The starting design is an 89-residue minibinder that lays its strands and nearby loops against a helix of its target, an OmpR/PhoB-type domain-containing protein from Lentzea. Every structure and outcome here is a computed prediction, with nothing measured in an assay.

Target: MREDWVRAPVPHQDLAVRIAMLRARAARYAVPELDASGILRFRARSVVLSPTERALMAELLRRFRGLTSREDLLGRLPTQDGDTSNALHLHIMRLRRRIAPLGLVIKTLWNQGYQLGPASA

Starting design: DLEEEFEIEQINFEPDPYYTYPKGDETIIIEIGNKKAILKPGGALMVKAKSEKIAEKIANILRKRYGKKIEAEIYEDNDKVYVAVDPLN

Computed backbone of the complex, before any changes:
Amino acid sequence: MREDWVRAPVPHQDLAVRIAMLRARAARYAVPELDASGILRFRARSVVLSPTERALMAELLRRFRGLTSREDLLGRLPTQDGDTSNALHLHIMRLRRRIAPLGLVIKTLWNQGYQLGPASA
Amino acid sequence: DLEEEFEIEQINFEPDPYYTYPKGDETIIIEIGNKKAILKPGGALMVKAKSEKIAEKIANILRKRYGKKIEAEIYEDNDKVYVAVDPLN
Repeated sequence: MREDWVRAPVPHQDLAVRIAMLRARAARYAVPELDASGILRFRARSVVLSPTERALMAELLRRFRGLTSREDLLGRLPTQDGDTSNALHLHIMRLRRRIAPLGLVIKTLWNQGYQLGPASA
Repeated sequence: DLEEEFEIEQINFEPDPYYTYPKGDETIIIEIGNKKAILKPGGALMVKAKSEKIAEKIANILRKRYGKKIEAEIYEDNDKVYVAVDPLN
């Protein structure tokens, strides 16, 4: 409980401004949440992820707004087929489309990996 | 001339019971120069290009010809350049 908004009879407008400022700060620092059932939630919206999408998202979330290496993501892909060496980027393209309605983007950082973050503006 | 500057690889994805392919089951015949490939629902293509300039040319051809039916994206991995092609239908 934040003490600075409850000292004396607080004007109704002053309280509303303080609440709005706290909500704006929380929204700026919001982090997506992925549950065990594969539901990804961000900014009051949600999407269901496939098992492969879930595995990749879990790795991307470990470094939200940061760099997730290709090697870490490749380690999350199924290993039973022999033609997956290039499949990562295709999975990323599909995941990017899946999460766009949540206001999330995946940037490709060439020769380094990928970065999950909120869409600009 | 262009045909010697790239190779097309068909990518097959594993069945995934929770993955919902886009509505539509249209198979698309992808032509680049005299090379053809089949883009099935749930499949994709990876075009290995000899250079970024060739990859850009191929991506532009694909976007102009197949526009709203596919997504084409250039990416580099080490010294290799690709055009990833995924159906949108």

Binder Ile11, Phe13, Ala44, Met46 and Ala84 gather around target Leu90, while binder Glu71, Glu73, Asp77 and Asp86 pair with target arginines. Each round makes substitutions in the baseline, the best binder design so far, which changes only where stated.

Q: What does Gly42Arg do in a binder loop?

A: Predicted binding is far weaker. Gly42 only grazes target Arg94, and with arginine the binder cannot be reliably placed. Crowding or a loss of glycine's backbone freedom may be responsible.

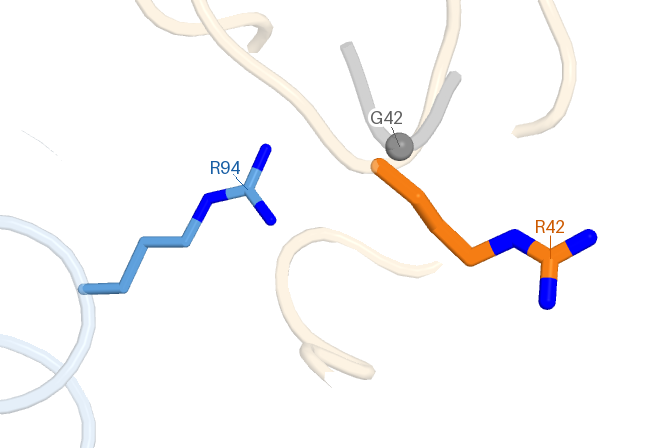
Gly42Arg is overlaid on the earlier pose near target Arg94, with the old residue gray, the new orange and the target's residues blue. These views use one predicted model apiece and draw its polar contacts as dashes; the discussion ignores those that don't recur across predictions.

Q: What about Gly42Tyr at the same spot?

A: This too is predicted to weaken binding greatly, leaving no dependable pose. Tyrosine is uncharged, so repulsion from target Arg94 cannot explain both results. Size or loop geometry fits better.

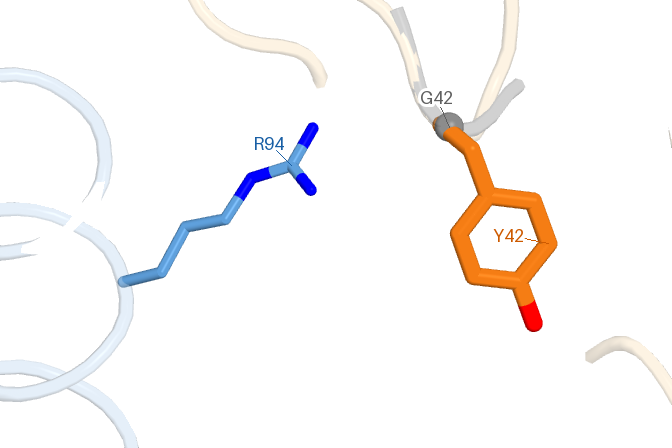
Gly42Tyr is overlaid on the earlier pose near target Arg94.

Q: How does Glu73Thr fare in the fifth strand?

A: The modelled interface deteriorates sharply. Glu73 hydrogen-bonds to target His89, rests against Met93 and forms a salt bridge with Arg96. The variant's position is uncertain, plausibly because short, neutral threonine cannot replace these contacts.

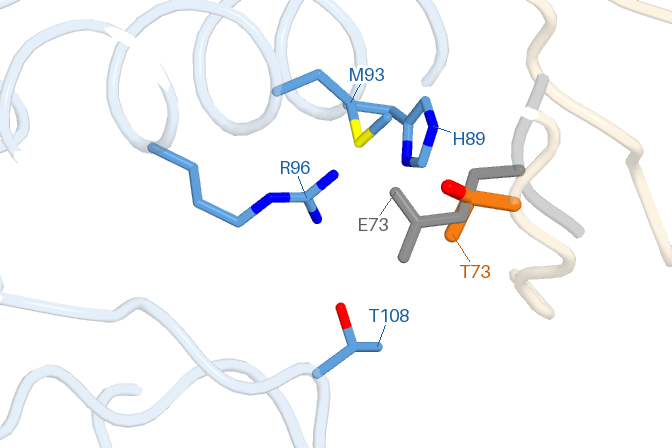
Glu73Thr is shown with target His89, Met93 and Arg96.

Q: What follows from the loop substitutions Tyr19Trp/Gly42Trp?

A: The design is far less likely to bind, by the model. Tyr19 lies against target Ser50 and Arg94, but the variant finds no convincing placement. Replacing Gly42 may be enough to explain this, so the effect of Trp19 is unknown.

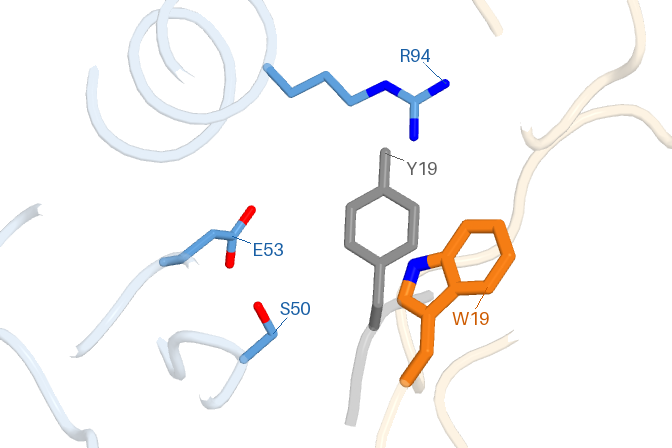
Tyr19Trp is overlaid on the earlier pose near target Ser50, Glu53 and Arg94.

Q: What does Ile11Thr/Met46Tyr do in the first and fourth strands?

A: Predicted binding is about the same, and the baseline stays. Thr11 gives up isoleucine's contact with target Leu90. Tyr46 keeps methionine's packing against target Asn86 and Leu90 and adds hydrogen bonds to the backbone of Asn86 and Ala87. Gains here and elsewhere may offset the loss.

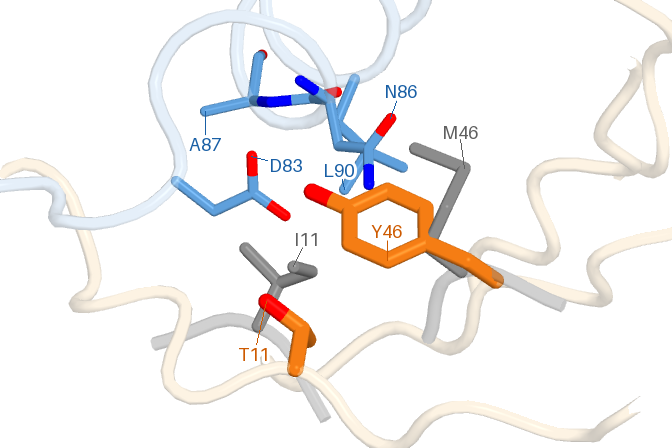
Ile11Thr/Met46Tyr is shown with target Asn86, Ala87 and Leu90.

Q: How does Ala84Ser affect the design from the sixth strand?

A: It is predicted to bind far more weakly. Ala84 nestles against target Leu90 and Met93, whereas serine yields no trustworthy pose. A hydroxyl may be costly to bury among these nonpolar side chains.

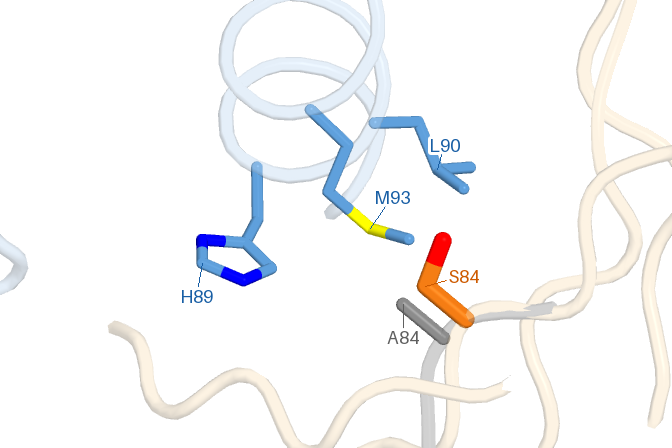
Ala84Ser is overlaid on the earlier pose near target Leu90 and Met93.

Q: What comes of Ile11Phe/Tyr75Phe in the first and fifth strands?

A: The modelled interface improves, and this becomes the baseline. Where isoleucine meets target Leu90, Phe11 also reaches Asn86 and Ala87. Phe75 keeps tyrosine's contact with target His89 and adds Ser85. Elsewhere, binder Gly42 gains a backbone hydrogen bond to target Arg94, while binder Ala84 loses touch with target Leu90. Broader coverage of the helix probably helps, but neither substitution can be credited alone.

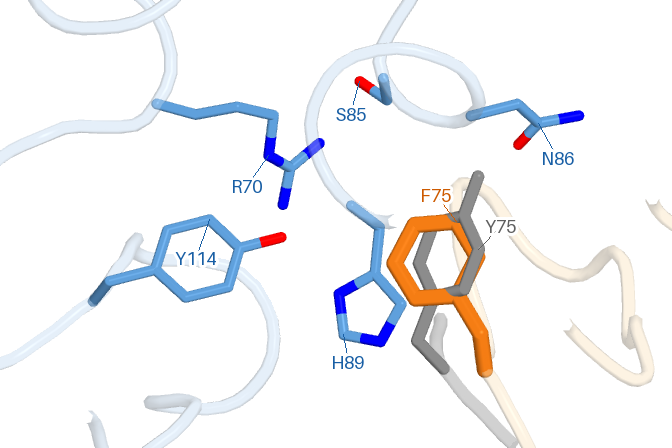
Tyr75Phe is shown with target Ser85, Asn86 and His89.

Q: What does Glu73Ala/Glu76Leu do along the fifth strand?

A: Predicted binding is much weaker, with no reliable pose. The pair removes both the Glu73 links to target His89, Met93 and Arg96 and the glutamate lying against target Trp110. The earlier Glu73Thr result makes position 73 the likelier cause.

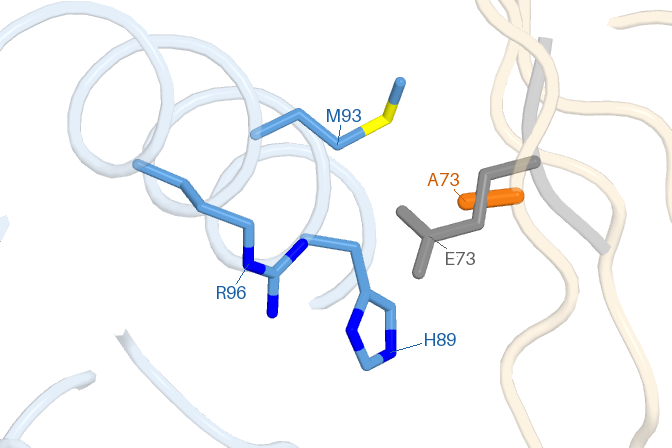
Glu73Ala is shown with target His89, Met93 and Arg96.

Q: How does Ala84Leu compare with the baseline?

A: It is far less likely to bind, by the model. Ala84 touches target Met93, and with leucine the binder's placement becomes uncertain. Although nonpolar, leucine is probably too large for the space.

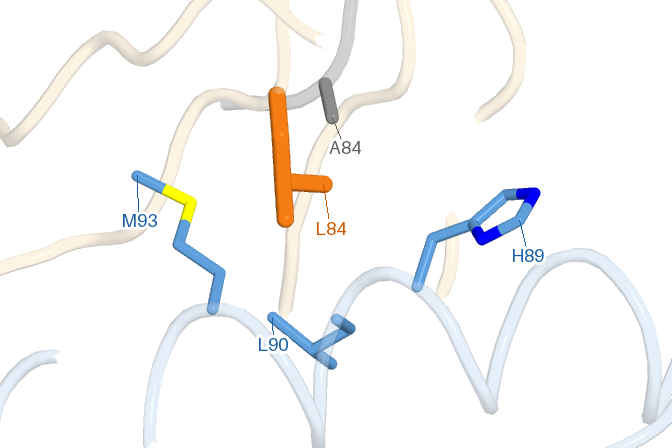
Ala84Leu is shown with target His89, Leu90 and Met93.

Q: What happens with Asp16Leu/Met46Lys, in a loop and the fourth strand?

A: The modelled interface deteriorates greatly. Leu16 loses aspartate's hydrogen bond to target Ser50 and hardly meets the surface. Lys46 hydrogen-bonds to target Asn86 but gives up methionine's packing, including that against His89 and Leu90. Binder Asp86 also loses its salt bridge to target Arg94. Either substitution could be responsible.

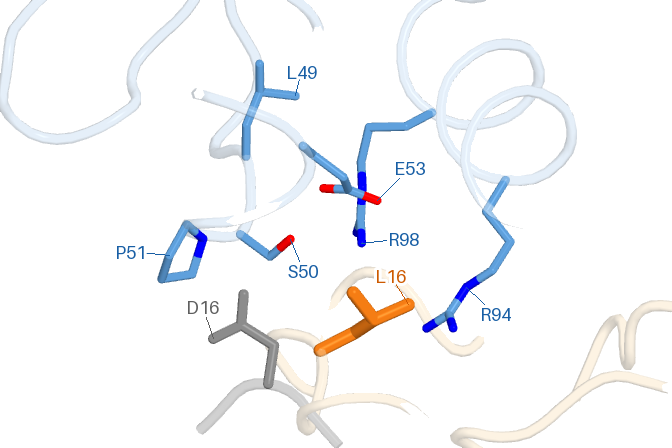
Asp16Leu is shown with target Ser50, Glu53, Arg94 and Arg98.

Q: What is the effect of Ala84Gly?

A: Predicted binding is weaker. Alanine's contact with target Met93 gives way to a faint brush with Leu90 and Met93, suggesting that its methyl group fills a small hollow.

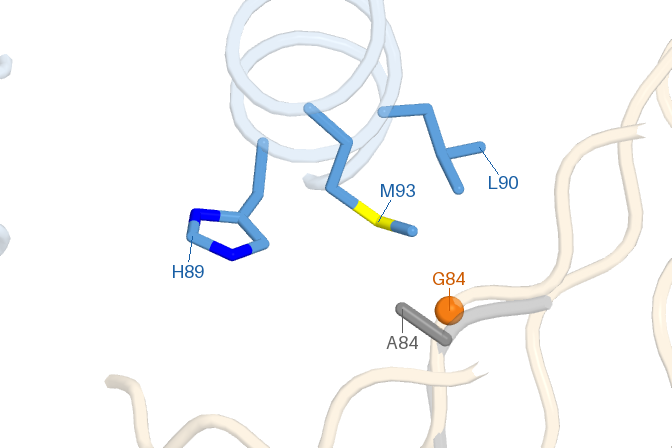
Ala84Gly is shown with target His89, Leu90 and Met93.

Q: How does Phe13Ile/Glu71Val fare, in a loop and the fifth strand?

A: The pair is predicted to weaken binding severely, and no clear pose emerges. The Phe13 ring spans target Leu90, His91 and Arg94, while binder Glu71 touches target Met93 and pairs with Arg97. Losing the ring, the charge or both may explain the result.

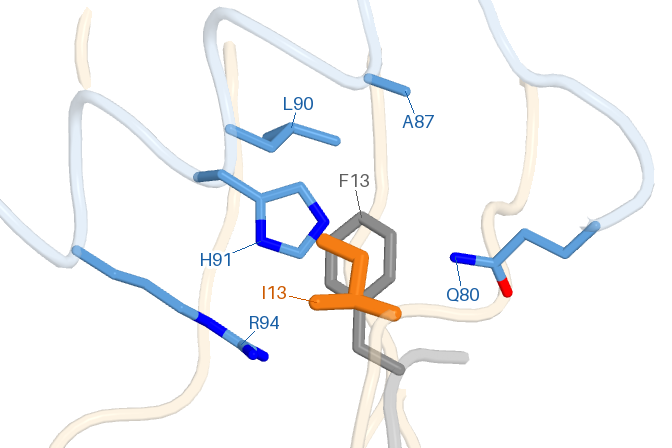
Phe13Ile is shown with target Leu90, His91 and Arg94.

Q: What about Tyr19Thr/Tyr82Val, in a loop and the sixth strand?

A: The variant is predicted to bind much more weakly. In the baseline, Tyr19 meets target Ser50 and Arg98, and binder Tyr82 meets target Asn86. Thr19 only skims target Arg98 and binder Val82 makes no lasting contact, so the smaller side chains seem to lack reach.

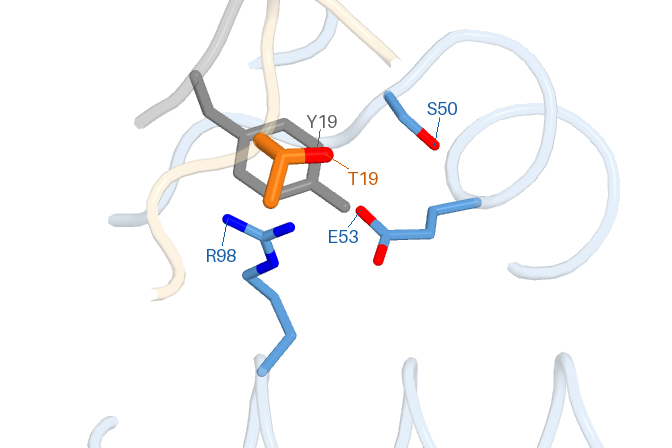
Tyr19Thr is shown with target Ser50, Glu53 and Arg98.

Q: What does Met46Val do?

A: Predicted binding is stronger, and the substitution joins the baseline. Valine keeps methionine's contacts with target Asn86 and Leu90 but drops His89. Binder Glu73 now packs against target His89, and binder Ala84 regains target Leu90. A compact side chain well suited to strands may let its neighbours settle closer.

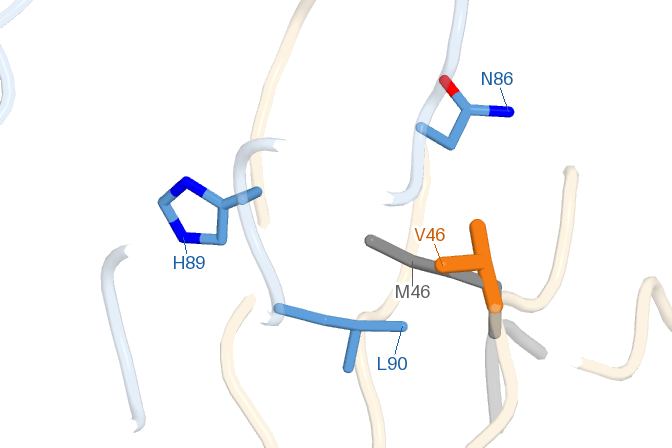
Met46Val is shown with target Asn86, His89 and Leu90.

Q: How does Glu76Gly affect the design?

A: The modelled interface is about as good as before, so the baseline stands. Glu76 leans on target Trp110, whereas glycine scarcely reaches Trp110 or Asn111. That packing apparently contributes little.

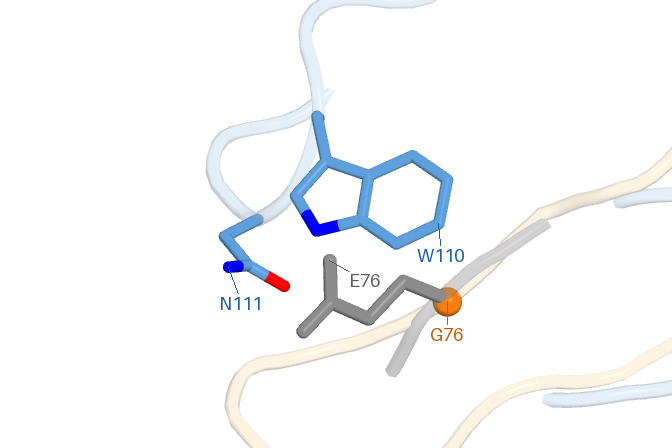
Glu76Gly is shown with target Trp110 and Asn111.

Q: What follows from Phe11Asn?

A: The design is far less likely to bind, by the model. Phe11 covers target Asn86, Ala87 and Leu90, but asparagine retains only Leu90. A small polar amide seems a poor replacement for the ring on this patch.

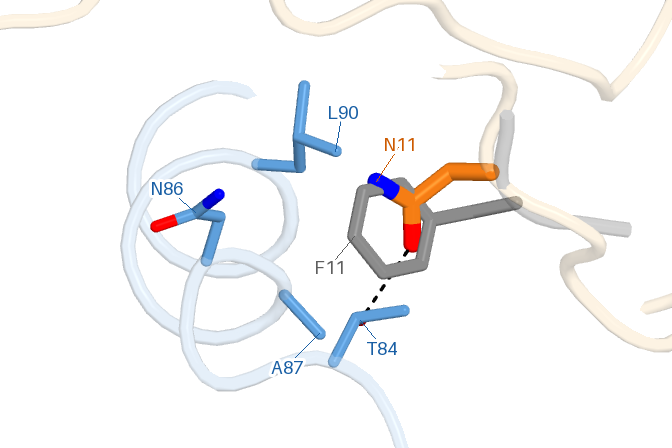
Phe11Asn is shown with target Asn86, Ala87 and Leu90.

Q: What does Val47Ile/Glu76Gly do in the fourth and fifth strands?

A: Predicted binding is essentially unchanged, and the pair is not kept. Neither residue at binder position 47 steadily touches the target, and Gly76 again loosens the contact with target Trp110. Binder Asn78 gains a backbone hydrogen bond to target Asn111, while binder Ala84 slips off target Leu90.

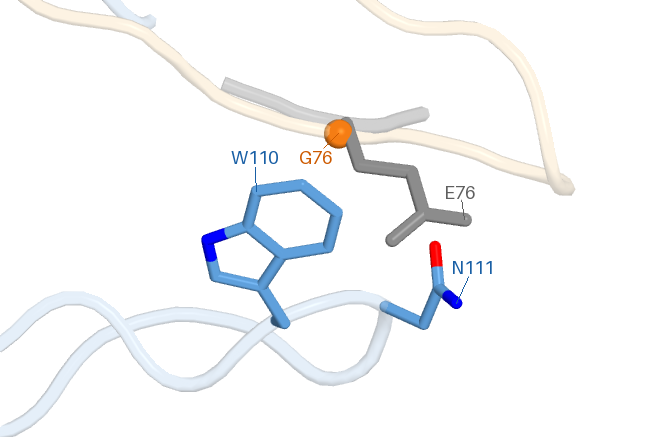
Glu76Gly is shown beside target Trp110 and Asn111.

The best design overall carries Ile11Phe/Met46Val/Tyr75Phe. It is predicted to bind far more tightly than the start, and its interface is modelled with confidence.

Final design: DLEEEFEIEQFNFEPDPYYTYPKGDETIIIEIGNKKAILKPGGALVVKAKSEKIAEKIANILRKRYGKKIEAEIFEDNDKVYVAVDPLN

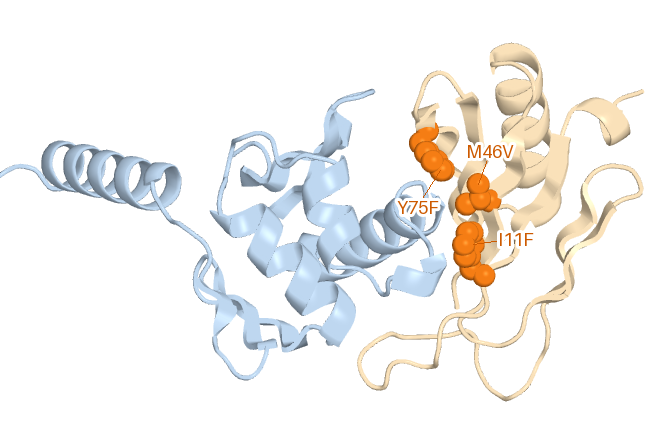
The final complex shows the target in pale blue, the binder in pale orange and the side chains changed from the start as orange spheres.

For this target, the predictions favor a closely fitted nonpolar patch around its Leu90 and Met93. On the binder, that means phenylalanine at 11, compact valine at 46 and alanine at 84, where larger, smaller and more polar replacements all fare worse. Beside the patch, they favor binder Glu73 facing target His89 and Arg96, and glycine at binder position 42 near target Arg94.

Support for the binder's aromatic residues at 13, 19, 75 and 82 and its acids at 16 and 71 is less direct, coming from paired substitutions. Binder Asp77 and Asp86 keep their salt bridges to target arginines but are untested, while positions 47 and 76 tolerate the changes tried. The predictions argue against adding bulk at 42 or 84, trading the ring at 11 for a small polar group, or removing the acids that face the target's arginine-rich helix.